# Fitting a minibinder to a winged helix-turn-helix regulator

The surface this binder covers has two neighbouring parts. One is a helical face with aromatic and aliphatic side chains. The other is the wing, a pair of strands joined by a lysine-bearing loop. They belong to the target, a winged helix-turn-helix transcriptional regulator from Bacteroidota.

Target sequence: MSEKRSECPISQCLEIWGDKWSLLIIRDLSLNKMCTYGDFLKSEEKIATNILASRLKKLSENGIIEKLPNPQNKLKSFYRLTEKGTDLQPILTKMLLWADKYLEHNKKELVKKIRSMGN

Starting binder, a helical design of 90 residues: SEQARRALRALKKARKAYEKYKESGSEEDKNAWLNASNNFLDYFMEYYGKEEGLSPKEVKELRSEIMLNLEMAPPERVMELLDELERRLQ

Predicted starting complex, target first:
């Protein structure tokens, strides 16, 4: 367990999921009910294996995602959001709304899909 | 095969390191056990990658997934996973 930088709740949240990758993992799990390790590696952002492993471990230890056994291959697992992890979806929705307003992009279908799942 | 024999020897070292860690509980012994397990995984993947015809990229990705599963498991479950890998050496 790393030391807290402050008692600020926003700062504490950032220690858990405030990096470049954690919310993208949550995005992928929000778009699909479950993802495999390989599914995350296929994301357009091309996360490196060491980073993916580190973030999946951290999110799991914090109860945001859970690892499920793969009965067909004991060396592999599935991942999905917990209830705690699902509660982060409205934050992703707000990020998308901000991006839609202030950034030029062509991914309105993704925003629409996340809004329908996050509510 | 030579890769399988090397993997089995490395597994014996990881088992010895586990027993030491189980007795002491120290962070130093935990790291030695994890290092020995990681060395076993290297030899296992050398063997298994050839047996299954995996590309170097597929080997790297599978190795990282197995290592994550080992790191997330409690120690006794880690040794069960290593036993599962041992079965695939045969």
């Amino acid at each position: 367990m790393s030391e807290k930088r402050s008692e600020c709740p926003i700062s504490q949240c950032l220690e858990i999921w405030g990096d470049k990758w954690s919310l993208l993992i949550i995005r992928d799990l929000s778009l699909n009910k479950m993802c495999t390790y390989g599914d995350f590696l296929k994301s357009e952002e091309k996360i490196a294996t060491n980073i993916l492993a580190s973030r999946l471990k951290k999110l799991s230890e914090n109860g945001i995602i859970e690892k499920l056994p793969n009965p067909q291959n004991k060396l592999k697992s599935f991942y999905r959001l917990t209830e705690k992890g699902t509660d982060l979806q409205p934050i992703l929705t707000k990020m998308l709304l901000w991006a839609d307003k202030y950034l030029e992009h062509n991914k309105k279908e993704l925003v629409k899909k996340i809004r329908s799942m996050g509510n | 095969s030579e890769q399988a024999r090397r993997a089995l020897r490395a597994l014996k070292k990881a088992r010895k390191a586990y027993e030491k860690y189980k007795e002491s509980g120290s962070e130093e012994d935990k790291n030695a056990w994890l290092n020995a397990s990681n060395n076993f995984l290297d030899y296992f993947m050398e063997y298994y990658g050839k047996e299954e015809g995996l590309s170097p990229k597929e080997v790297k990705e599978l190795r990282s997934e197995i290592m994550l599963n080992l790191e997330m498991a409690p120690p006794e479950r880690v040794m069960e996973l290593l036993d599962e890998l041992e079965r695939r050496l045969q």

Binder helix 3 runs from the target's helical face, around Y37, to the wing, where it meets helix 4 at the target's L75. Every structure and outcome here comes from computational prediction of the interface, and none is measured. Each round mutates the best design so far and is compared with it.

## Helix 3 at the target's Y37

Round 1 introduces S64F/E65L, which on a first look seems to hurt predicted binding badly. The binder's S64 had been hydrogen-bonded to the target's Y37 and resting against T49, while E65 lay along the target's Y37 and K76 and bonded to the backbone of S77. Neither replacement side chain can form those bonds, which may explain why the variant finds no reliable placement. Both mutations are dropped.

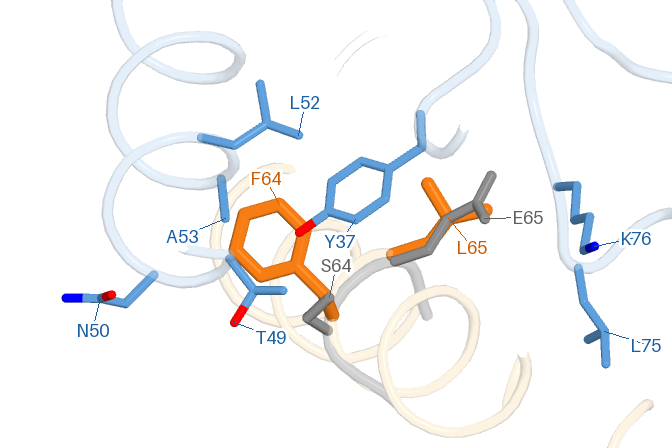
S64F/E65L laid onto the earlier pose near the target's Y37, T49 and K76, with old side chains gray, new ones orange and target residues blue. The close-ups each come from a single predicted structure, whose polar contacts are dashed; the text follows the consensus of the predictions, so the two can differ.

## Helix 4 at the wing

In round 2, modelled binding after L85M is tentatively improved. Methionine touches the target's L75 as leucine did, and the binder's L81 and E84 now reach it too. The more flexible side chain may let helix 4 settle around this leucine. The gain comes even though the binder's R87 approaches the like-charged target K74 and L68 loses the target's K57. L85M is carried forward.

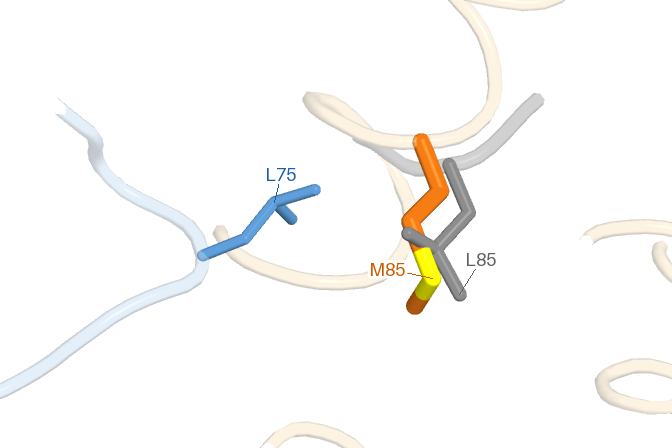
L85M beside the target's L75.

## Contacts along helices 3 and 4

Round 3 tests D29A/L68F, which is predicted to reduce affinity sharply. D29, in helix 2, has no lasting contact with the target, whereas L68 nestles among the target's Y37, A53 and L56. A rigid ring may fit that hydrophobic patch poorly, but the variant's position is too uncertain to confirm this, and D29A could contribute. The pair is discarded.

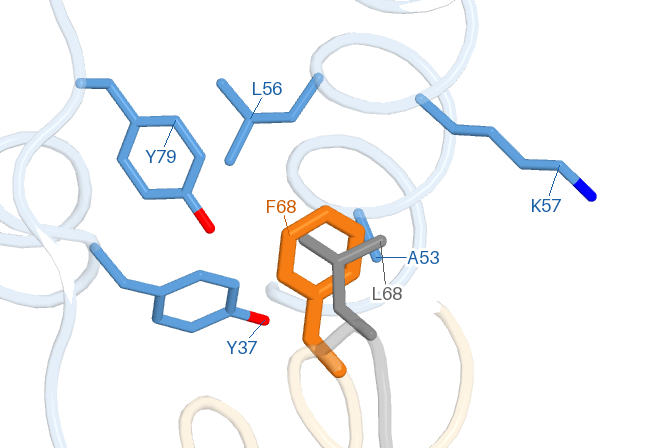
L68F among the target's Y37, A53, L56 and K57.

With E65M/R88L in round 4, the computed interaction is severely undermined, and no dependable pose remains. Methionine cannot reproduce the bond from E65 to the target's S77 backbone. Leucine might still touch the target's L75, as R88 does, but cannot make the arginine's hydrogen bond to the target's N73. Either loss could matter, and neither mutation is kept.

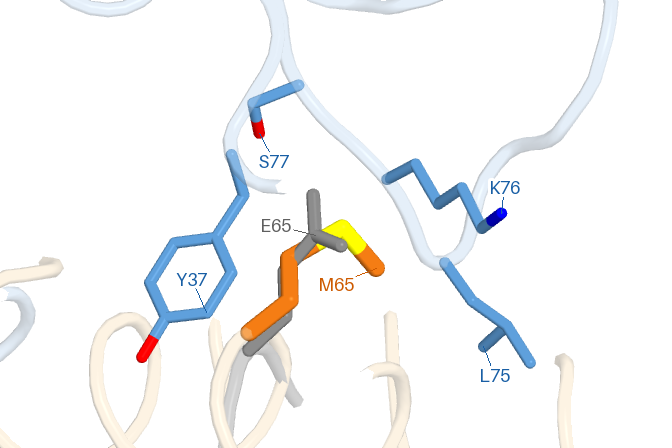
E65M laid onto the earlier pose near the target's Y37, K76 and S77.

Round 5 brings L68F/L70F, and predicted binding appears to suffer greatly. F68 keeps the target's Y37 and A53 but loses L56, while position 70 stays off the interface. The binder's Y48 gains the target's L75, but N69 loses its bond to that residue's backbone and M72 leaves the target's K67. The larger ring may be shifting helix 3, though L70F cannot be excluded. The pair is set aside.

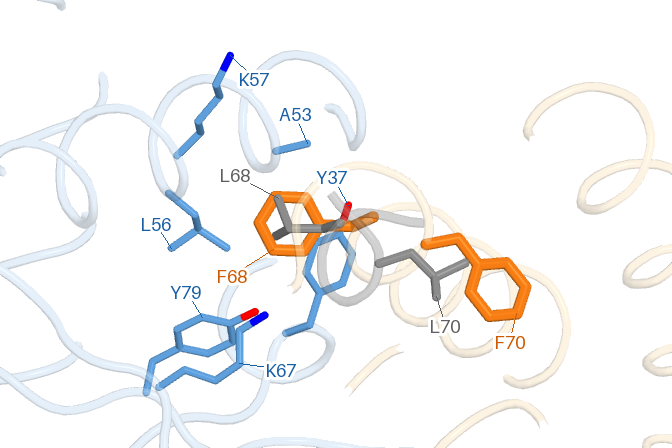
L68F/L70F with the target's Y37, A53, L56 and K67.

After R87M/R88I in round 6, modelled binding looks much reduced, with no trustworthy arrangement of the complex. Replacing R87 removes a positive charge near the target's K74, which should be favourable in principle. Replacing R88, however, removes the hydrogen bond to the target's N73, and that may outweigh any relief. Both arginines stay.

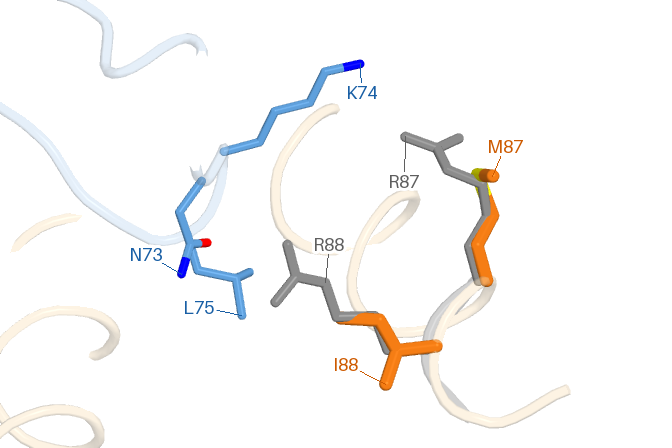
R87M/R88I beside the target's N73, K74 and L75.

Round 7 makes K60E, which is predicted to preserve affinity at about the level of the best design so far. Lysine and glutamate alike only graze the target's T49, so charge seems to matter little at this edge of helix 3. The mutation is not adopted in this round.

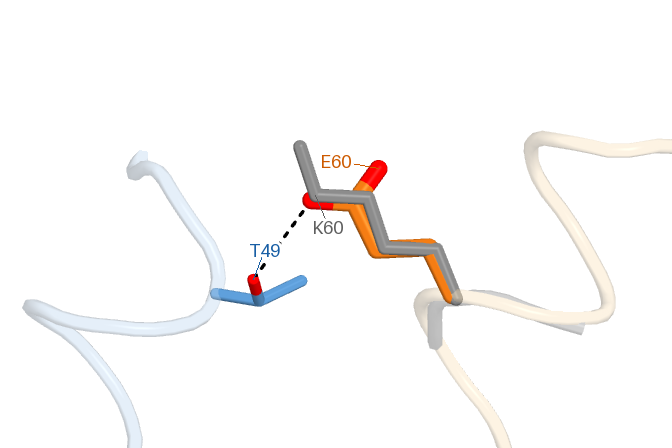
K60E near the target's T49.

With S64N/R88S in round 8, the predicted interaction is greatly weakened, and the binder has no well-defined position. Both replacements are polar, but hydrogen bonds also depend on reach. Asparagine may be too large for the serine's place between the target's Y37 and T49, and serine is probably too short to reach the target's N73 from position 88. The pair is rejected.

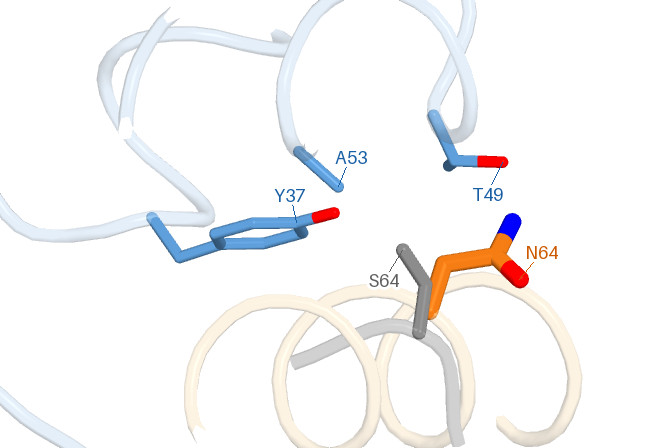
S64N laid onto the earlier pose near the target's Y37, T49 and A53.

Round 9 combines L68F/R88K, which seems to hurt predicted binding heavily. Lysine retains the charge of R88 but lacks its branched hydrogen-bonding head, and phenylalanine again replaces the leucine against the target's Y37, A53 and L56. No reliable pose emerges, and the variant is dropped. Its recurrence in poor variants makes L68F suspect, although it has always had a partner.

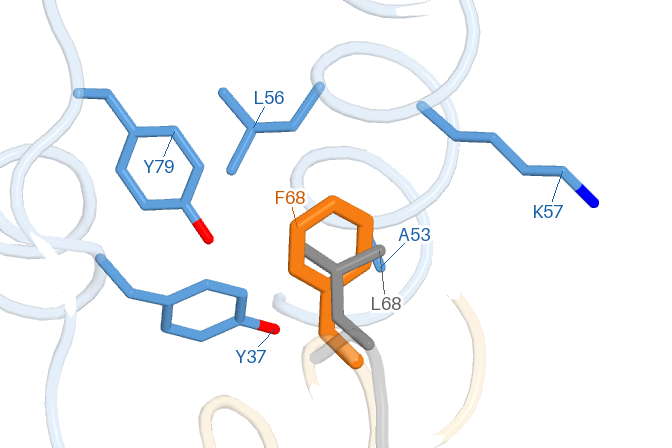
L68F with the target's Y37, A53, L56 and Y79.

## The wing's strands and loop

In round 10, computed binding after F44N/N69I appears far lower, and the binder cannot be placed with confidence. F44, in helix 2, only brushes the target's L75. N69 hydrogen-bonds to the target's K67 and to the L75 backbone, which isoleucine's side chain cannot do. That is a plausible cause, but losing F44 could also loosen the binder's own core. Neither change is retained.

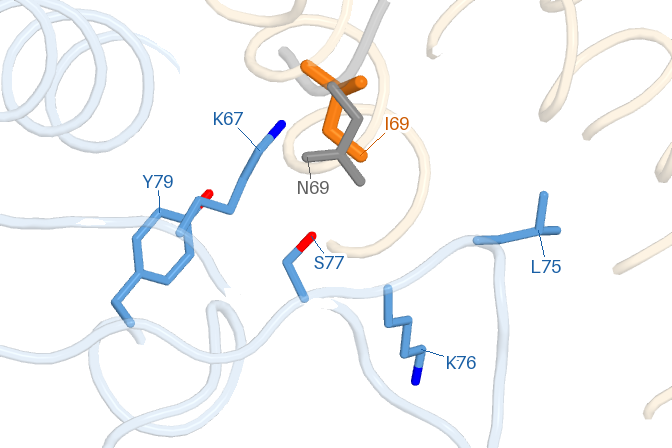
N69I laid onto the earlier pose near the target's K67, L75 and S77.

Round 11 introduces F40L/A73G, which is predicted to enhance affinity. Position 40, in helix 2, stays away from the target. A73, in the loop after helix 3, had no stable contact, but G73 hydrogen-bonds through its backbone to the target's K67. Glycine's conformational freedom may allow this, though the two mutations are not tested separately.

Elsewhere, the binder's Y48 reaches the target's L75, and R77 bonds to the target's K76 backbone while nearing the like-charged K67. The binder's N69 gives up its bond to the L75 backbone. Both mutations are carried forward.

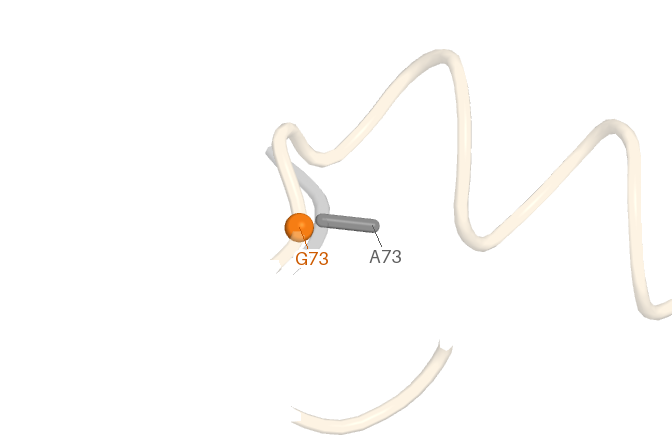
A73G, with no target residue close enough to be drawn.

With I66L in round 12, the modelled interaction is strongly undermined. Both isomers touch the target's L75, but the new bond from G73 to the target's K67 disappears. A bond from E65 to the target's Y79, contact between M72 and the target's K57, and fewer close like charges do not compensate. As this mutation stands alone, it suggests that branching at position 66 helps set the fit against the wing. Isoleucine stays.

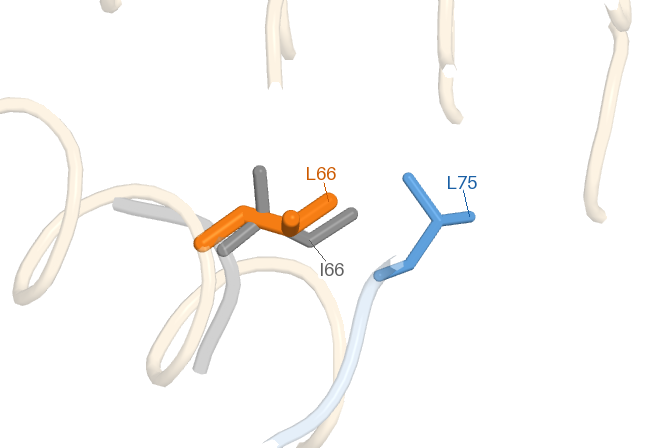
I66L beside the target's L75.

Round 13 pairs K60E/L81A, which seems to help predicted binding. E60 no longer grazes the target. L81 touched the target's L75, and the smaller A81 touches both K74 and L75, perhaps by letting helix 4 move closer. K60E alone was neutral in an earlier background, so L81A is the likelier contributor.

The binder's N69 trades its bond to the target's K67 for the L75 backbone, and M72 meets the target's K57. The binder's R77 moves away from the target's K67 and switches a backbone bond from K74 to N70. Both mutations are carried forward.

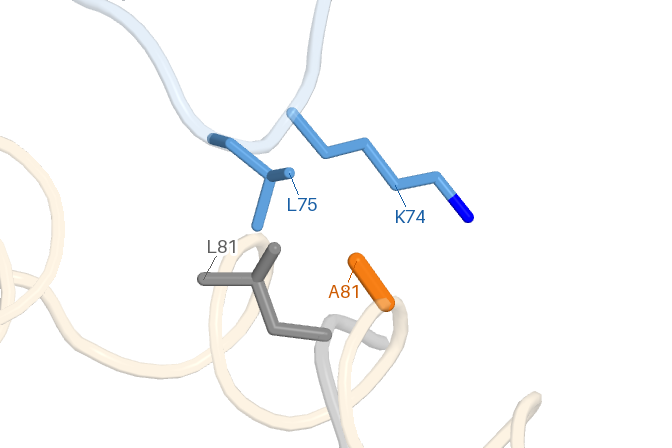
L81A beside the target's K74 and L75, with the old binder laid onto the new pose.

## The target's helical face

After S64M/L68V in round 14, predicted binding looks greatly reduced. M64 touches the target's T49 and A53 but loses Y37 and its hydrogen bond. The shorter V68 retains only the target's A53, giving up Y37 and L56. Both positions thus let go of the tyrosine, a likely reason for the decline, and the pair is discarded.

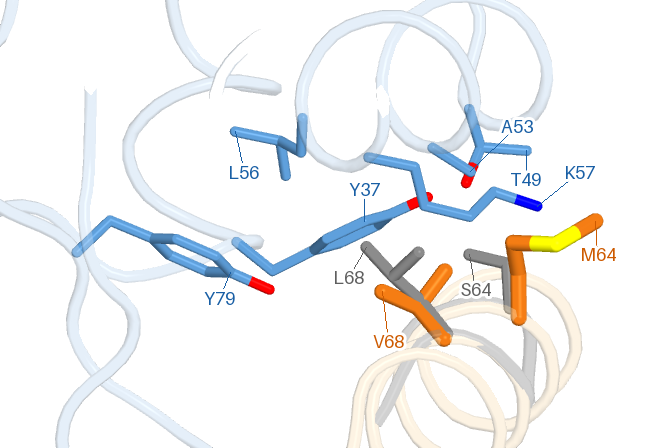
S64M/L68V against the target's Y37, T49, A53 and L56.

## Around the wing

Round 15 tests L62K/P74R, which is predicted to lower affinity substantially and yields no dependable pose. The binder's L62 lies against the target's K76, and P74 just skims the target's K67. Each mutation therefore puts a positive charge near a lysine, so repulsion is plausible, as is a change in loop shape without proline. Neither is kept.

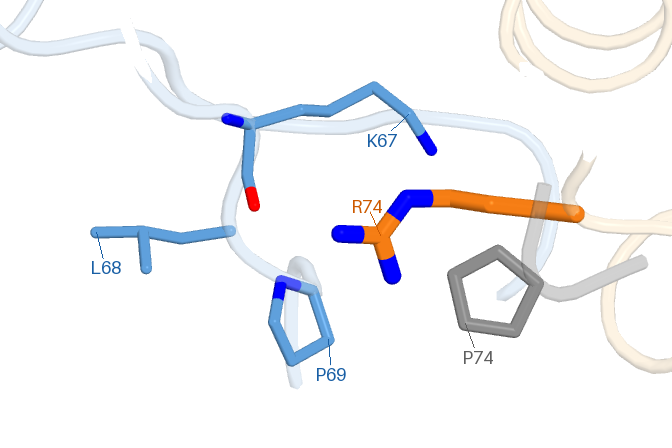
P74R laid onto the earlier pose near the target's K67, L68 and P69.

With F44R/I66G in round 16, the computed interaction is badly disrupted, leaving the binder's placement uncertain. F44 and I66 both press against the target's L75. Arginine brings charge to that nonpolar contact, while glycine removes a side chain and may destabilize helix 3. The variant is dropped.

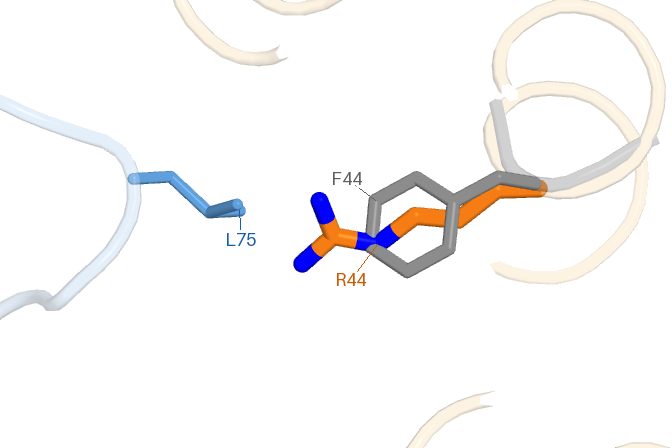
F44R laid onto the earlier pose beside the target's L75.

Round 17 makes F44I/R77D, which seems neutral for predicted binding. I44 no longer reaches the target's L75. D77 keeps the target's K74 but loses the arginine's contact with P69 and its bond to the N70 backbone. The binder's V78 also leaves the target's L75, and A81 and the E84 salt bridge part from the target's K74. These losses do not explain the unchanged outcome, though a negative charge near lysine may compensate. The pair is not adopted.

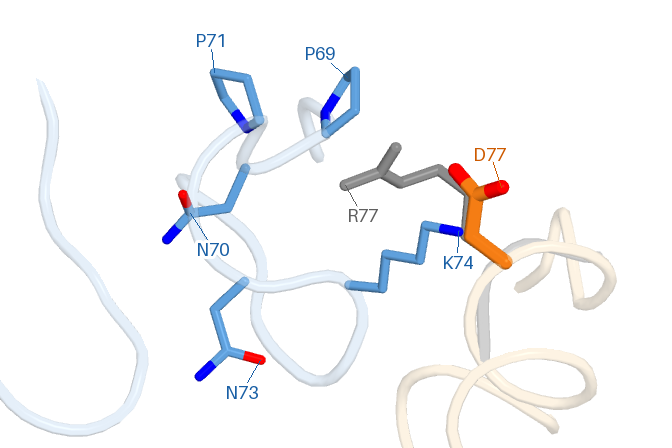
R77D near the target's P69, N70 and K74.

## Helix 3 between the helical face and the wing

In round 18, modelled binding after E61L/E65D appears far weaker, with no reliable pose. E61 rests on the target's L41, where leucine would seem a reasonable substitute. Aspartate keeps the charge of E65 but may be too short to lie along the target's Y37 and K76 and still bond to the S77 backbone. The two effects cannot be separated, and both glutamates stay.

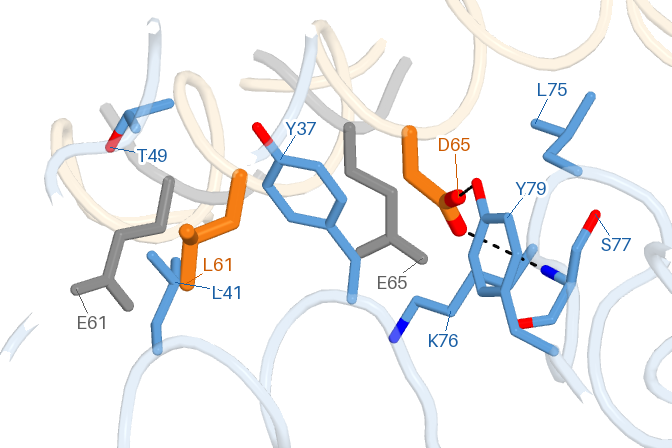
E61L/E65D near the target's Y37, L41, K76 and S77.

## What the target wants from a binder

The best design overall comes from round 13 and carries F40L/K60E/A73G/L81A/L85M. It is predicted to bind far better than the starting design, with a confidently modelled interface.

Final sequence: SEQARRALRALKKARKAYEKYKESGSEEDKNAWLNASNNLLDYFMEYYGKEEGLSPKEVEELRSEIMLNLEMGPPERVMEALDEMERRLQ

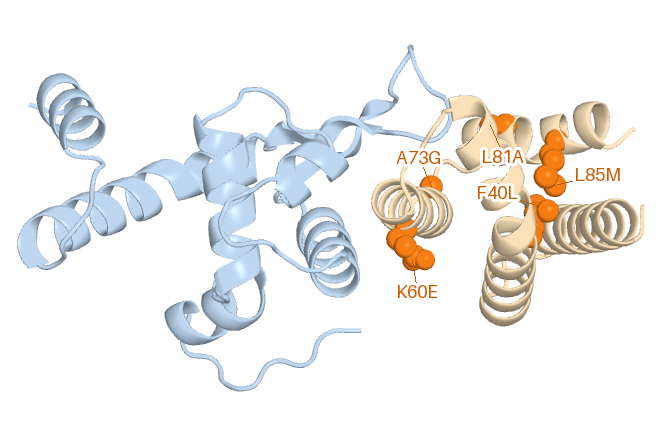
The whole final complex, with the target pale blue, the binder pale orange and side chains that differ from the start as orange spheres.

On the helical face, the predictions favor a small hydrogen-bonding serine at binder position 64, against the target's Y37, and a leucine at 68 spanning the target's Y37, A53 and L56. They favor glutamate at 65, long enough to bridge from the target's Y37 to the S77 backbone. These preferences are inferred from paired mutations.

At the wing, they favor a nonpolar surround for the target's L75, supplied by the binder's F44, Y48, I66, V78 and A81. Isoleucine is clearly preferred to leucine at 66. Methionine at 85 also helps in the models, although it has no direct contact in the final complex. Asparagine at 69 and glycine at 73 provide hydrogen bonds to the wing, and glutamates at 71, 80 and 84 form salt bridges with the target's K57 and K74.

The predictions tolerate either charge at binder position 60, and F44I together with R77D. They argue against extra bulk at 64, a larger or smaller residue at 68, nonpolar replacements at 65 or 69, and new positive charges facing the wing's lysines. Replacing R88 also warrants caution, since every paired variant that does so fares much worse, even though this arginine is not among the final contacts.